A nanobody against a DUF4259 domain-containing protein

The target is a DUF4259 domain-containing protein from unclassified Bacteroidota: MTNSTFSNFESETTATFTEDLIVNGYGLIAIALETIIDDAENADIISCEEALLSSEIIAAATGNPAHDFPGDLLEWMHTHIPQGSAEHANLLEMREKAADAIDNIVTNSELRELWEDTNSFSEWFDAQVALQKRILE

The starting nanobody, numbered sequentially like the target, is: QVQLVESGGGLVQAGGSLRLSCAASGFTSEIRAMYWYRQAPGKEREWVAAIFWKNGFIEYADSVKGRFTISRDNAKNTVYLQMNSLKPEDTAVYYCYVTYTKPYWGQGTQVTVSA

Predicted structure:
């Protein structure tokens, strides 16, 4: 039961990041991941959340979306990152970068610091490991 | 040729100790992290401990903190799990899990803790 209650999509960042993707395009996914890879220890909570949301999009692109993946984001992906497109292939090439970003977030980030002092830390941590698994499968 | 070889499982009385090993081979570059998971009969697989290669970071599930210790031998790509003060609820198949270019699981080793 405990792992089933965690969702990267429950933060307020989900709505704002989705809006940014619609306006600015899927290139924001690479930027979100590179922000964490370049400087995870100085990245703020929102940047970490954007990288995790970007990682969820990449997991969905591999065929492994979260059970609670938002319908509007799926529709956006179907329109702008259709299977067989160059955009879809570019996301699949980012799987290792997403895995690296997740590692940085769970070990050394402001978002980790937020969660480590809660009763939900173990569930949060394992959810991110499970996300990484879905990306690499 | 990627291979994970677990060893060290067995039957032990409550309060006893076991040391598990997971040896990893066939990787062409540095692995990201090694994890121990366990699965009791009829239950979902649960995370137990993690060790990260690049920064040496170590983390434990709340249920095992203070009783279990994860460590590694960098020269051998081998991870150990020292399990002390074992309880019957620790009875499970213990799996080594490695993240690299994709996920790799070991075959598991049985730990049985009798009352």
């Amino acid at each position: 039961m405990t792992n089933s209650t965690f969702s990267n999509f429950e933060s307020e960042t989900t709505a704002t990041f989705t809006e940014d993707l619609i306006v600015n395009g899927y290139g924001l996914i690479a930027i979100a991941l590179e922000t964490i890879i370049d400087d995870a220890e100085n990245a703020d909570i929102i940047s970490c959340e954007e990288a995790l949301l970007s990682s969820e999009i990449i997991a969905a692109a591999t065929g492994n979306p979260a059970h609670d993946f938002p319908g509007d984001l799926l529709e956006w992906m179907h329109t702008h990152i259709p299977q067989g497109s160059a955009e879809h292939a570019n996301l699949l090439e980012m799987r290792e970068k997403a895995a690296d970003a997740i590692d940085n977030i769970v070990t050394n980030s402001e978002l980790r610091e937020l969660w480590e002092d809660t009763n939900s830390f173990s569930e949060w941590f394992d959810a991110q490991v499970a996300l990484q698994k879905r990306i690499l499968e | 040729q990627v291979q994970l070889v677990e060893s060290g499982g067995g039957l032990v009385q409550a309060g006893g100790s076991l040391r598990l090993s997971c040896a990893a081979s066939g990787f062409t570059s540095e692995i990201r992290a090694m994890y121990w998971y366990r699965q009791a009969p009829g239950k979902e697989r649960e995370w137990v401990a993690a060790i990260f290669w690049k920064n040496g970071f170590i983390e434990y599930a709340d249920s095992v903190k203070g009783r279990f210790t994860i460590s590694r031998d960098n020269a051998k790509n081998t991870v150990y799990l020292q399990m002390n003060s074992l309880k019957p609820e620790d009875t499970a198949v213990y799996y080594c899990y490695v993240t690299y270019t994709k996920p790799y699981w070991g075959q598991g080793t049985q730990v049985t803790v009798s009352a």

All structures and binding outcomes here are computed predictions, and none has been measured experimentally.

What does proline in place of the binder's Phe57 do to predicted affinity? It lowers it sharply relative to the starting design, which is the template until something beats it. Phe57, in CDR2, rests against the target's Thr107 and Arg112, while the proline variant has no reliable bound position. Proline may distort the backbone here.

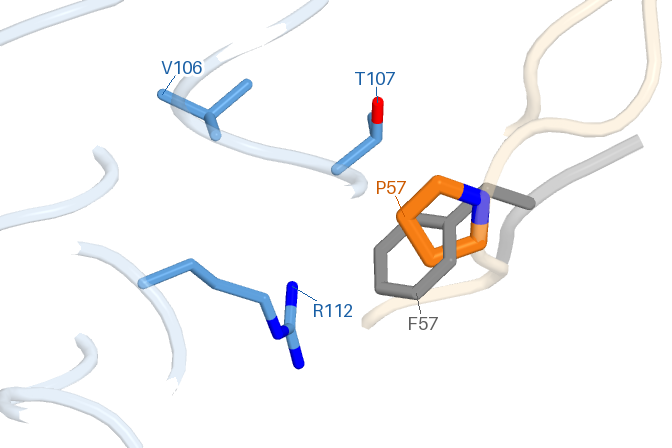
Proline (orange) in place of Phe57 (gray), laid onto the template's pose, with target residues Val106, Thr107 and Arg112 in blue. Here and below, any dashes link polar atoms that lie close in one sampled model; the description keeps to bonds found in a majority of the models.

Does arginine in place of Asn55, also in CDR2, strengthen the binder's predicted hold? No, it weakens it greatly. Asn55 hydrogen-bonds to the target's Thr107, and with arginine no convincing complex forms. The long, charged side chain probably fits poorly where a short amide sits.

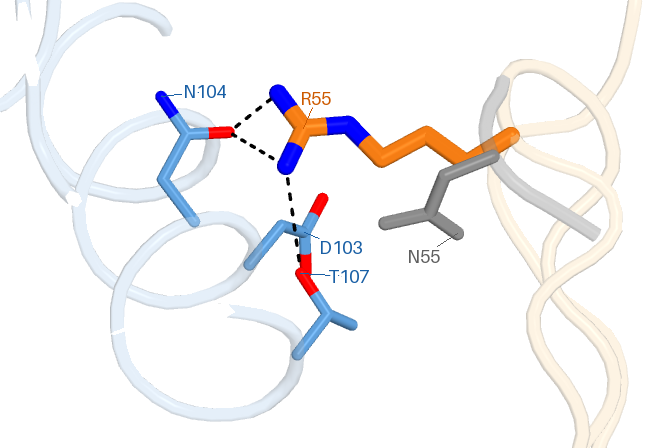
Arginine in place of Asn55, with target residues Asp103, Asn104 and Thr107.

Is predicted binding lower or higher with tryptophan in place of the binder's Phe57? Neither, so the template stays. Tryptophan meets the same target residues, Thr107 and Arg112, suggesting that a larger ring has room but little to add.

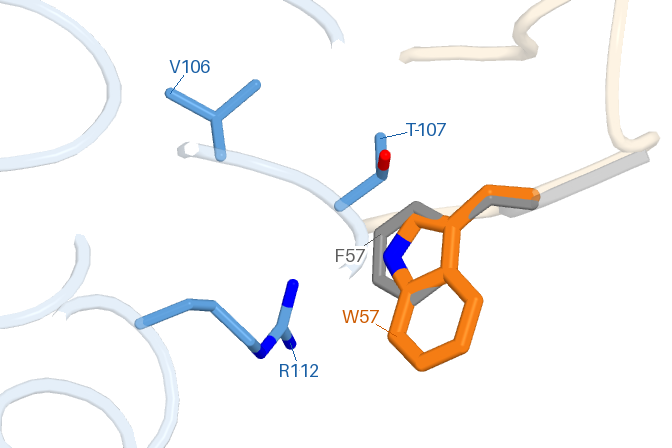
Tryptophan in place of Phe57, with target residues Val106, Thr107 and Arg112.

Does tyrosine in place of Arg32, in CDR1, hurt predicted binding? Yes, badly. Arg32 forms salt bridges with the target's Asp100 and Asp103, whereas the variant cannot be placed with confidence. An uncharged ring is presumably a poor partner for this acidic patch.

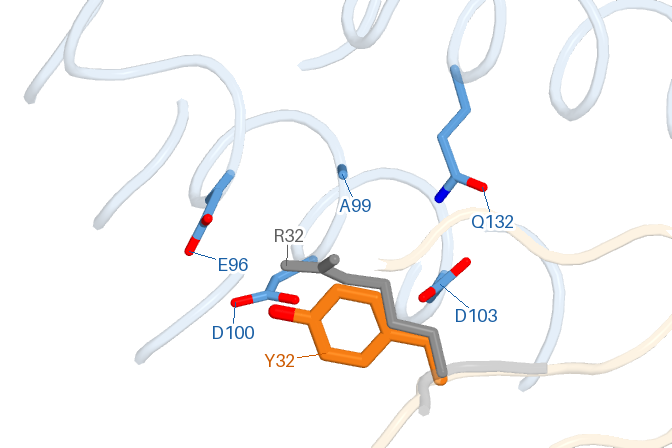
Tyrosine in place of Arg32, laid onto the template's pose, with target residues including Asp100 and Asp103.

Is a binder with aspartate in place of Tyr35 expected to hold more tightly or more loosely than the template? Much more loosely. This CDR1 tyrosine lies against the target's Val129, and aspartate leaves the docking uncertain. Putting a charge against a hydrophobic surface is the likely cost.

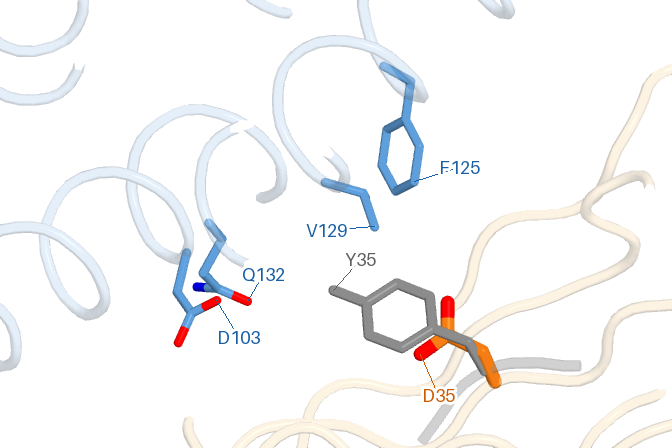
Aspartate in place of Tyr35, with target residues Asp103, Phe125, Val129 and Gln132.

How does arginine in place of Thr101, in CDR3, alter modelled recognition of the target? It is essentially unchanged, and threonine stays. Both side chains only graze the target's Glu96 and Leu136, and the added charge makes no salt bridge.

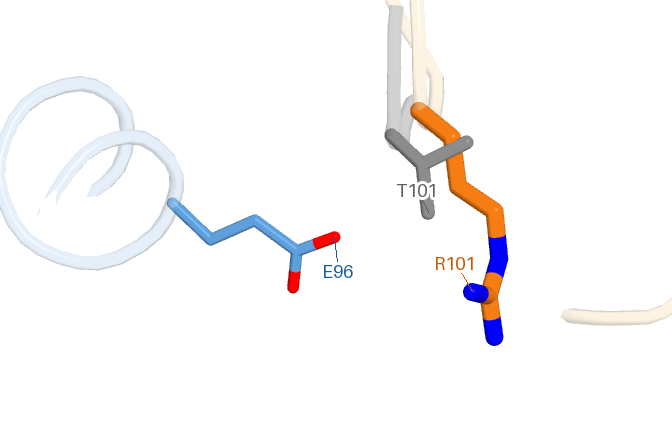
Arginine in place of Thr101, with target residue Glu96.

What does valine in place of the binder's Phe57 do to predicted affinity? It raises it, and Val57 enters the template. Valine keeps the contact with the target's Thr107 and gives up Arg112, while the binder's Tyr35 gains packing against target Phe125. A compact side chain may let the surfaces settle together without proline's backbone constraints.

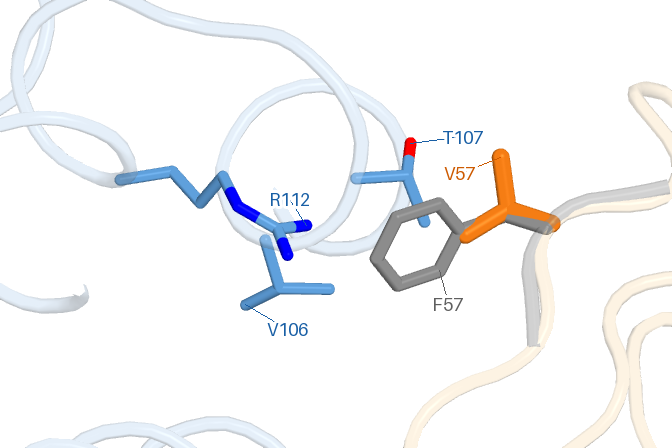
Valine in place of Phe57, with target residues Val106, Thr107 and Arg112.

Does histidine in place of Phe52, in CDR2, strengthen the predicted hold? No, it becomes far weaker. Phe52 nestles among the target's Asp103, Val106, Thr107 and Phe125, but the histidine variant finds no dependable fit. Its smaller, more polar ring seems ill suited to this partly hydrophobic site.

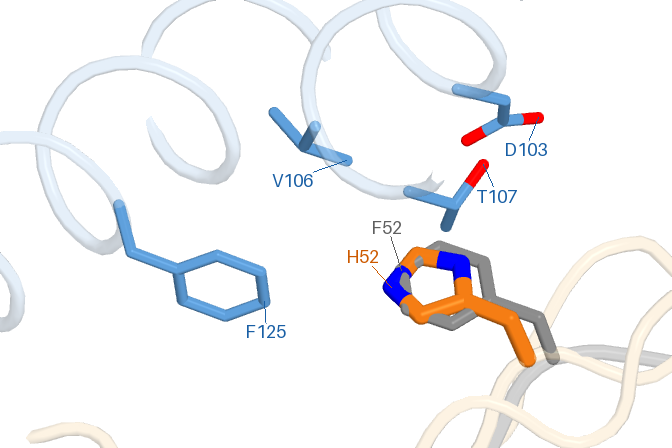
Histidine in place of Phe52, with target residues Asp103, Val106, Thr107 and Phe125.

Is predicted binding lower or higher with valine in place of Pro103, in CDR3? Much higher, and Val103 is carried forward. Valine retains proline's contacts with the target's Lys133 and Leu136, though not Glu137. The binder's Thr101 now presses against target Glu96, while its Arg32 loses the salt bridge to target Asp103. Removing proline may let the loop sit better, but the contacts alone do not explain so large a gain.

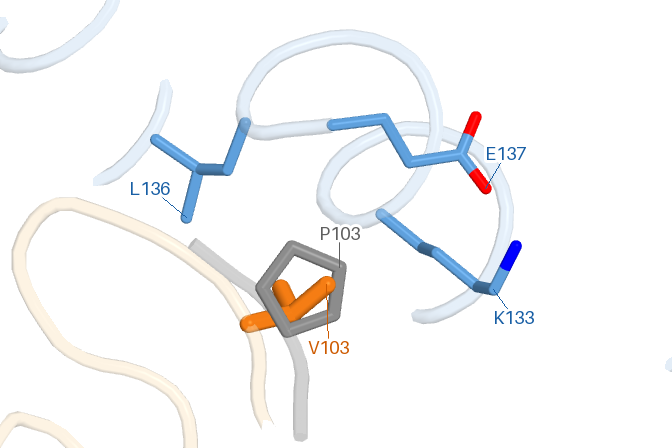
Valine in place of Pro103, with target residues Lys133, Leu136 and Glu137.

Does serine in place of Tyr100, also in CDR3, hurt predicted binding? No, it helps, and Ser100 joins the template. Either residue only brushes the target's Leu136, so the benefit appears indirect. The binder's Arg32 recovers its salt bridge to target Asp103, and framework residues Glu44 and Trp47 pick up contacts with target Asn3 and Asp126, respectively.

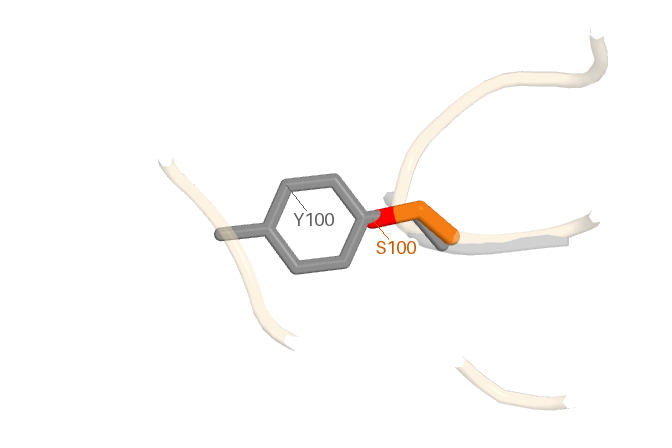
Serine in place of Tyr100, with no target residue close enough to be drawn.

Is a binder with methionine in place of Phe52 expected to hold more tightly or more loosely than the template? Far more loosely. Methionine reaches the target's Thr107 and Phe125 but loses Asp103 and Val106. The binder's Tyr35, Glu44 and Asn55 also lose their respective contacts with target Phe125, Asn3 and Thr107. Together with the histidine trial, this suggests that both ring shape and hydrophobicity matter.

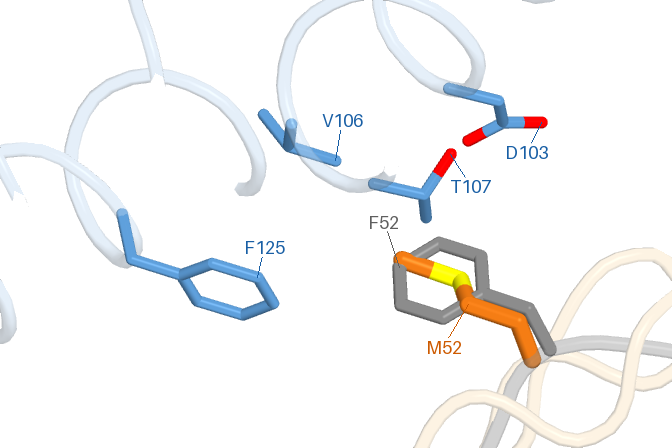
Methionine in place of Phe52, with target residues Asp103, Val106, Thr107 and Phe125.

How does glutamate in place of Tyr97, in CDR3, alter modelled recognition? It worsens greatly. Tyrosine leans on the target's Met1, whereas glutamate scarcely reaches Lys133. The binder's Tyr37 loses its packing against target Met1 and its hydrogen bond to Asp126, and binder Tyr35 parts from target Phe125. A new hydrogen bond from binder Asp62 to target Ser122 does not compensate, perhaps because the ring supports the surrounding interface.

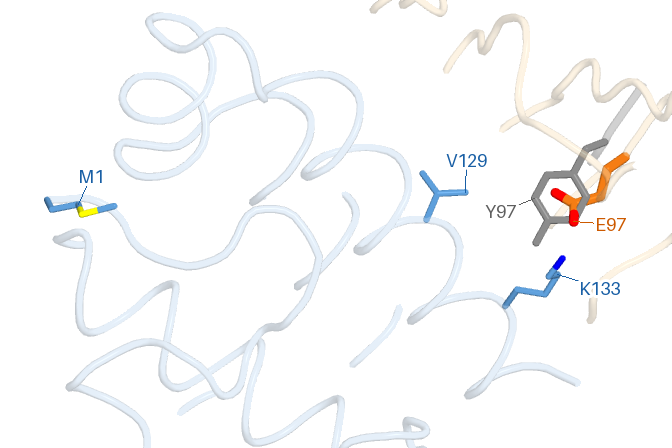
Glutamate in place of Tyr97, with target residues Met1, Val129 and Lys133.

What does aspartate in place of Glu59, in CDR2, do to predicted affinity? It leaves it about the same, so glutamate stays. The shorter acid loses touch with the target's Phe121 but keeps the salt bridge to Arg112 and the packing against Phe125, which appear to be enough.

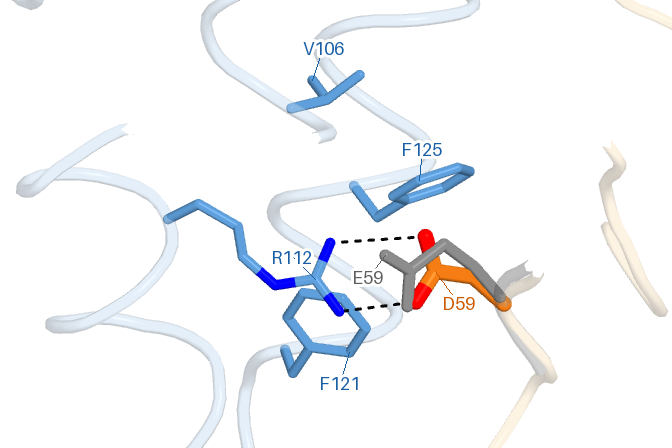
Aspartate in place of Glu59, with target residues Val106, Arg112, Phe121 and Phe125.

Does arginine in place of the binder's Val103 strengthen the predicted hold? No, it weakens it severely. Valine sits against the target's Lys133 and Leu136, and arginine yields no trustworthy complex. Its bulk and its positive charge beside the lysine are both plausible causes.

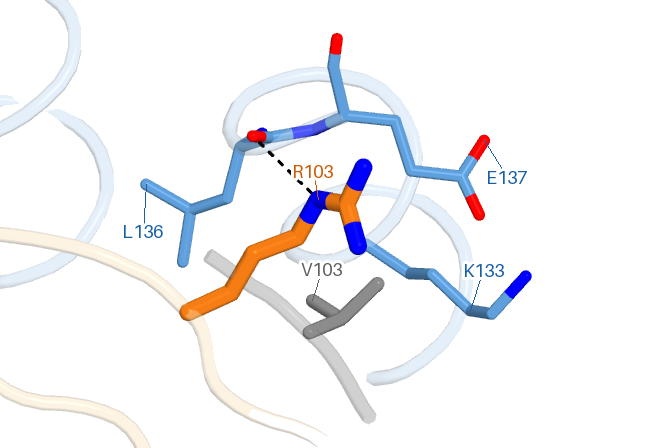
Arginine in place of Val103, with target residues Lys133, Leu136 and Glu137.

Is predicted binding lower or higher with phenylalanine in place of the binder's Tyr97? Essentially the same, and tyrosine stays. The ring trades the target's Met1 for Val129 and Lys133, while binder Glu44 loses contact with target Asn3. Given the glutamate trial, the ring seems to matter more than its hydroxyl.

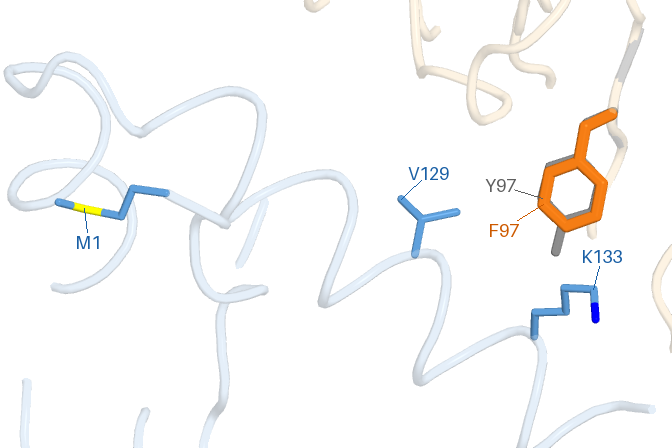
Phenylalanine in place of Tyr97, with target residues Met1, Val129 and Lys133.

Does threonine in place of the binder's Val103 hurt predicted binding? No, it is about neutral, and the template keeps valine. Threonine has a similar branched shape and likewise meets the target's Lys133 and Leu136, so this position seems to tolerate some polarity.

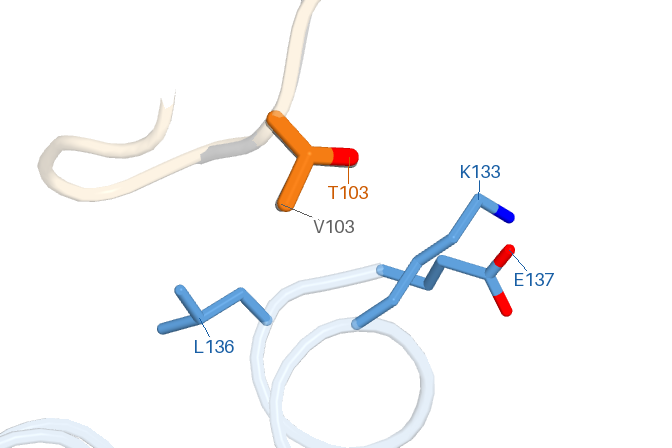
Threonine in place of Val103, with target residues Lys133, Leu136 and Glu137.

Is a binder with threonine in place of Ser100 expected to hold more tightly or more loosely than the template? About as well, so serine remains. Both small residues merely skim the target's Leu136. The binder's Arg32 loses a salt bridge that the template makes to target Glu96, at no evident cost.

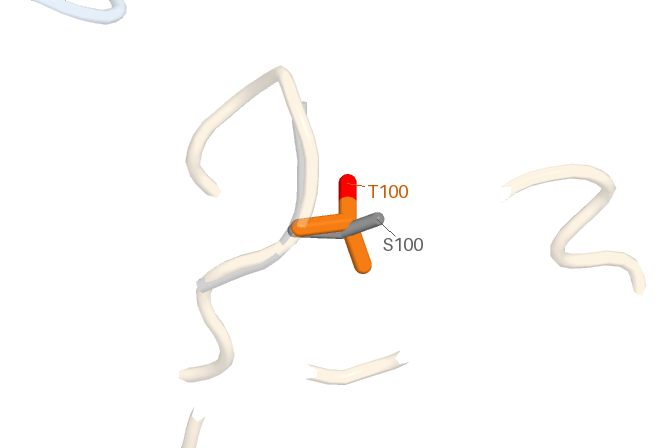
Threonine in place of Ser100, with no target residue close enough to be drawn.

How does isoleucine in place of the binder's Arg32 alter modelled recognition? It worsens drastically, and arginine stays. Arg32 pairs with the target's Glu96, Asp100 and Asp103, while the isoleucine variant has no credible binding mode. As with tyrosine, the missing positive charge is the likely reason.

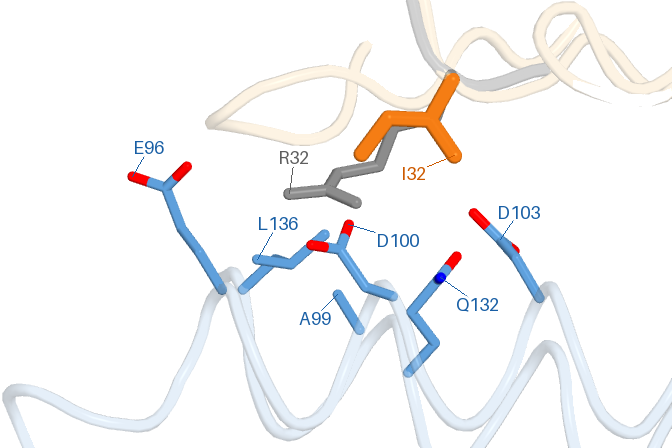
Isoleucine in place of Arg32, laid onto the template's pose, with target residues including Glu96, Asp100 and Asp103.

The best design has valine in place of Phe57, serine in place of Tyr100 and valine in place of Pro103. Its interface is confidently modelled, and it is predicted to bind far better than the starting nanobody.

Its sequence is: QVQLVESGGGLVQAGGSLRLSCAASGFTSEIRAMYWYRQAPGKEREWVAAIFWKNGVIEYADSVKGRFTISRDNAKNTVYLQMNSLKPEDTAVYYCYVTSTKVYWGQGTQVTVSA

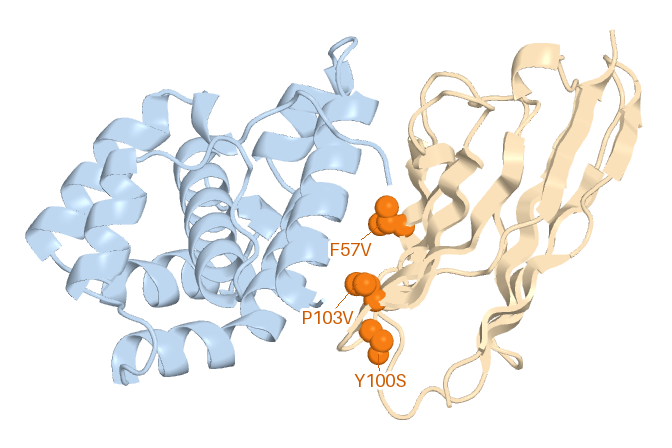
The whole final complex, with the target pale blue, the binder pale orange and the substituted side chains as orange spheres.

Against this mostly helical site, the predictions favor arginine at binder position 32, facing the target's acidic Glu96, Asp100 and Asp103. They also favor aromatic packing from the binder: Phe52 against target Val106 and Phe125, Tyr35 against target Phe125 and Val129, and tyrosine or phenylalanine at binder position 97. The binder's Asn55 suits target Thr107, and either acid at binder position 59 pairs with target Arg112. Framework residues, including Tyr37, Arg45 and Trp47, add contacts that no substitution tests.

Elsewhere on the binder, the predictions favor compact side chains: valine at 57, serine or threonine at 100, and valine or threonine at 103. They argue against proline at 57 or 103, arginine at 55 or 103, an acid at 35 or 97, histidine or methionine at 52, and giving up the positive charge at 32.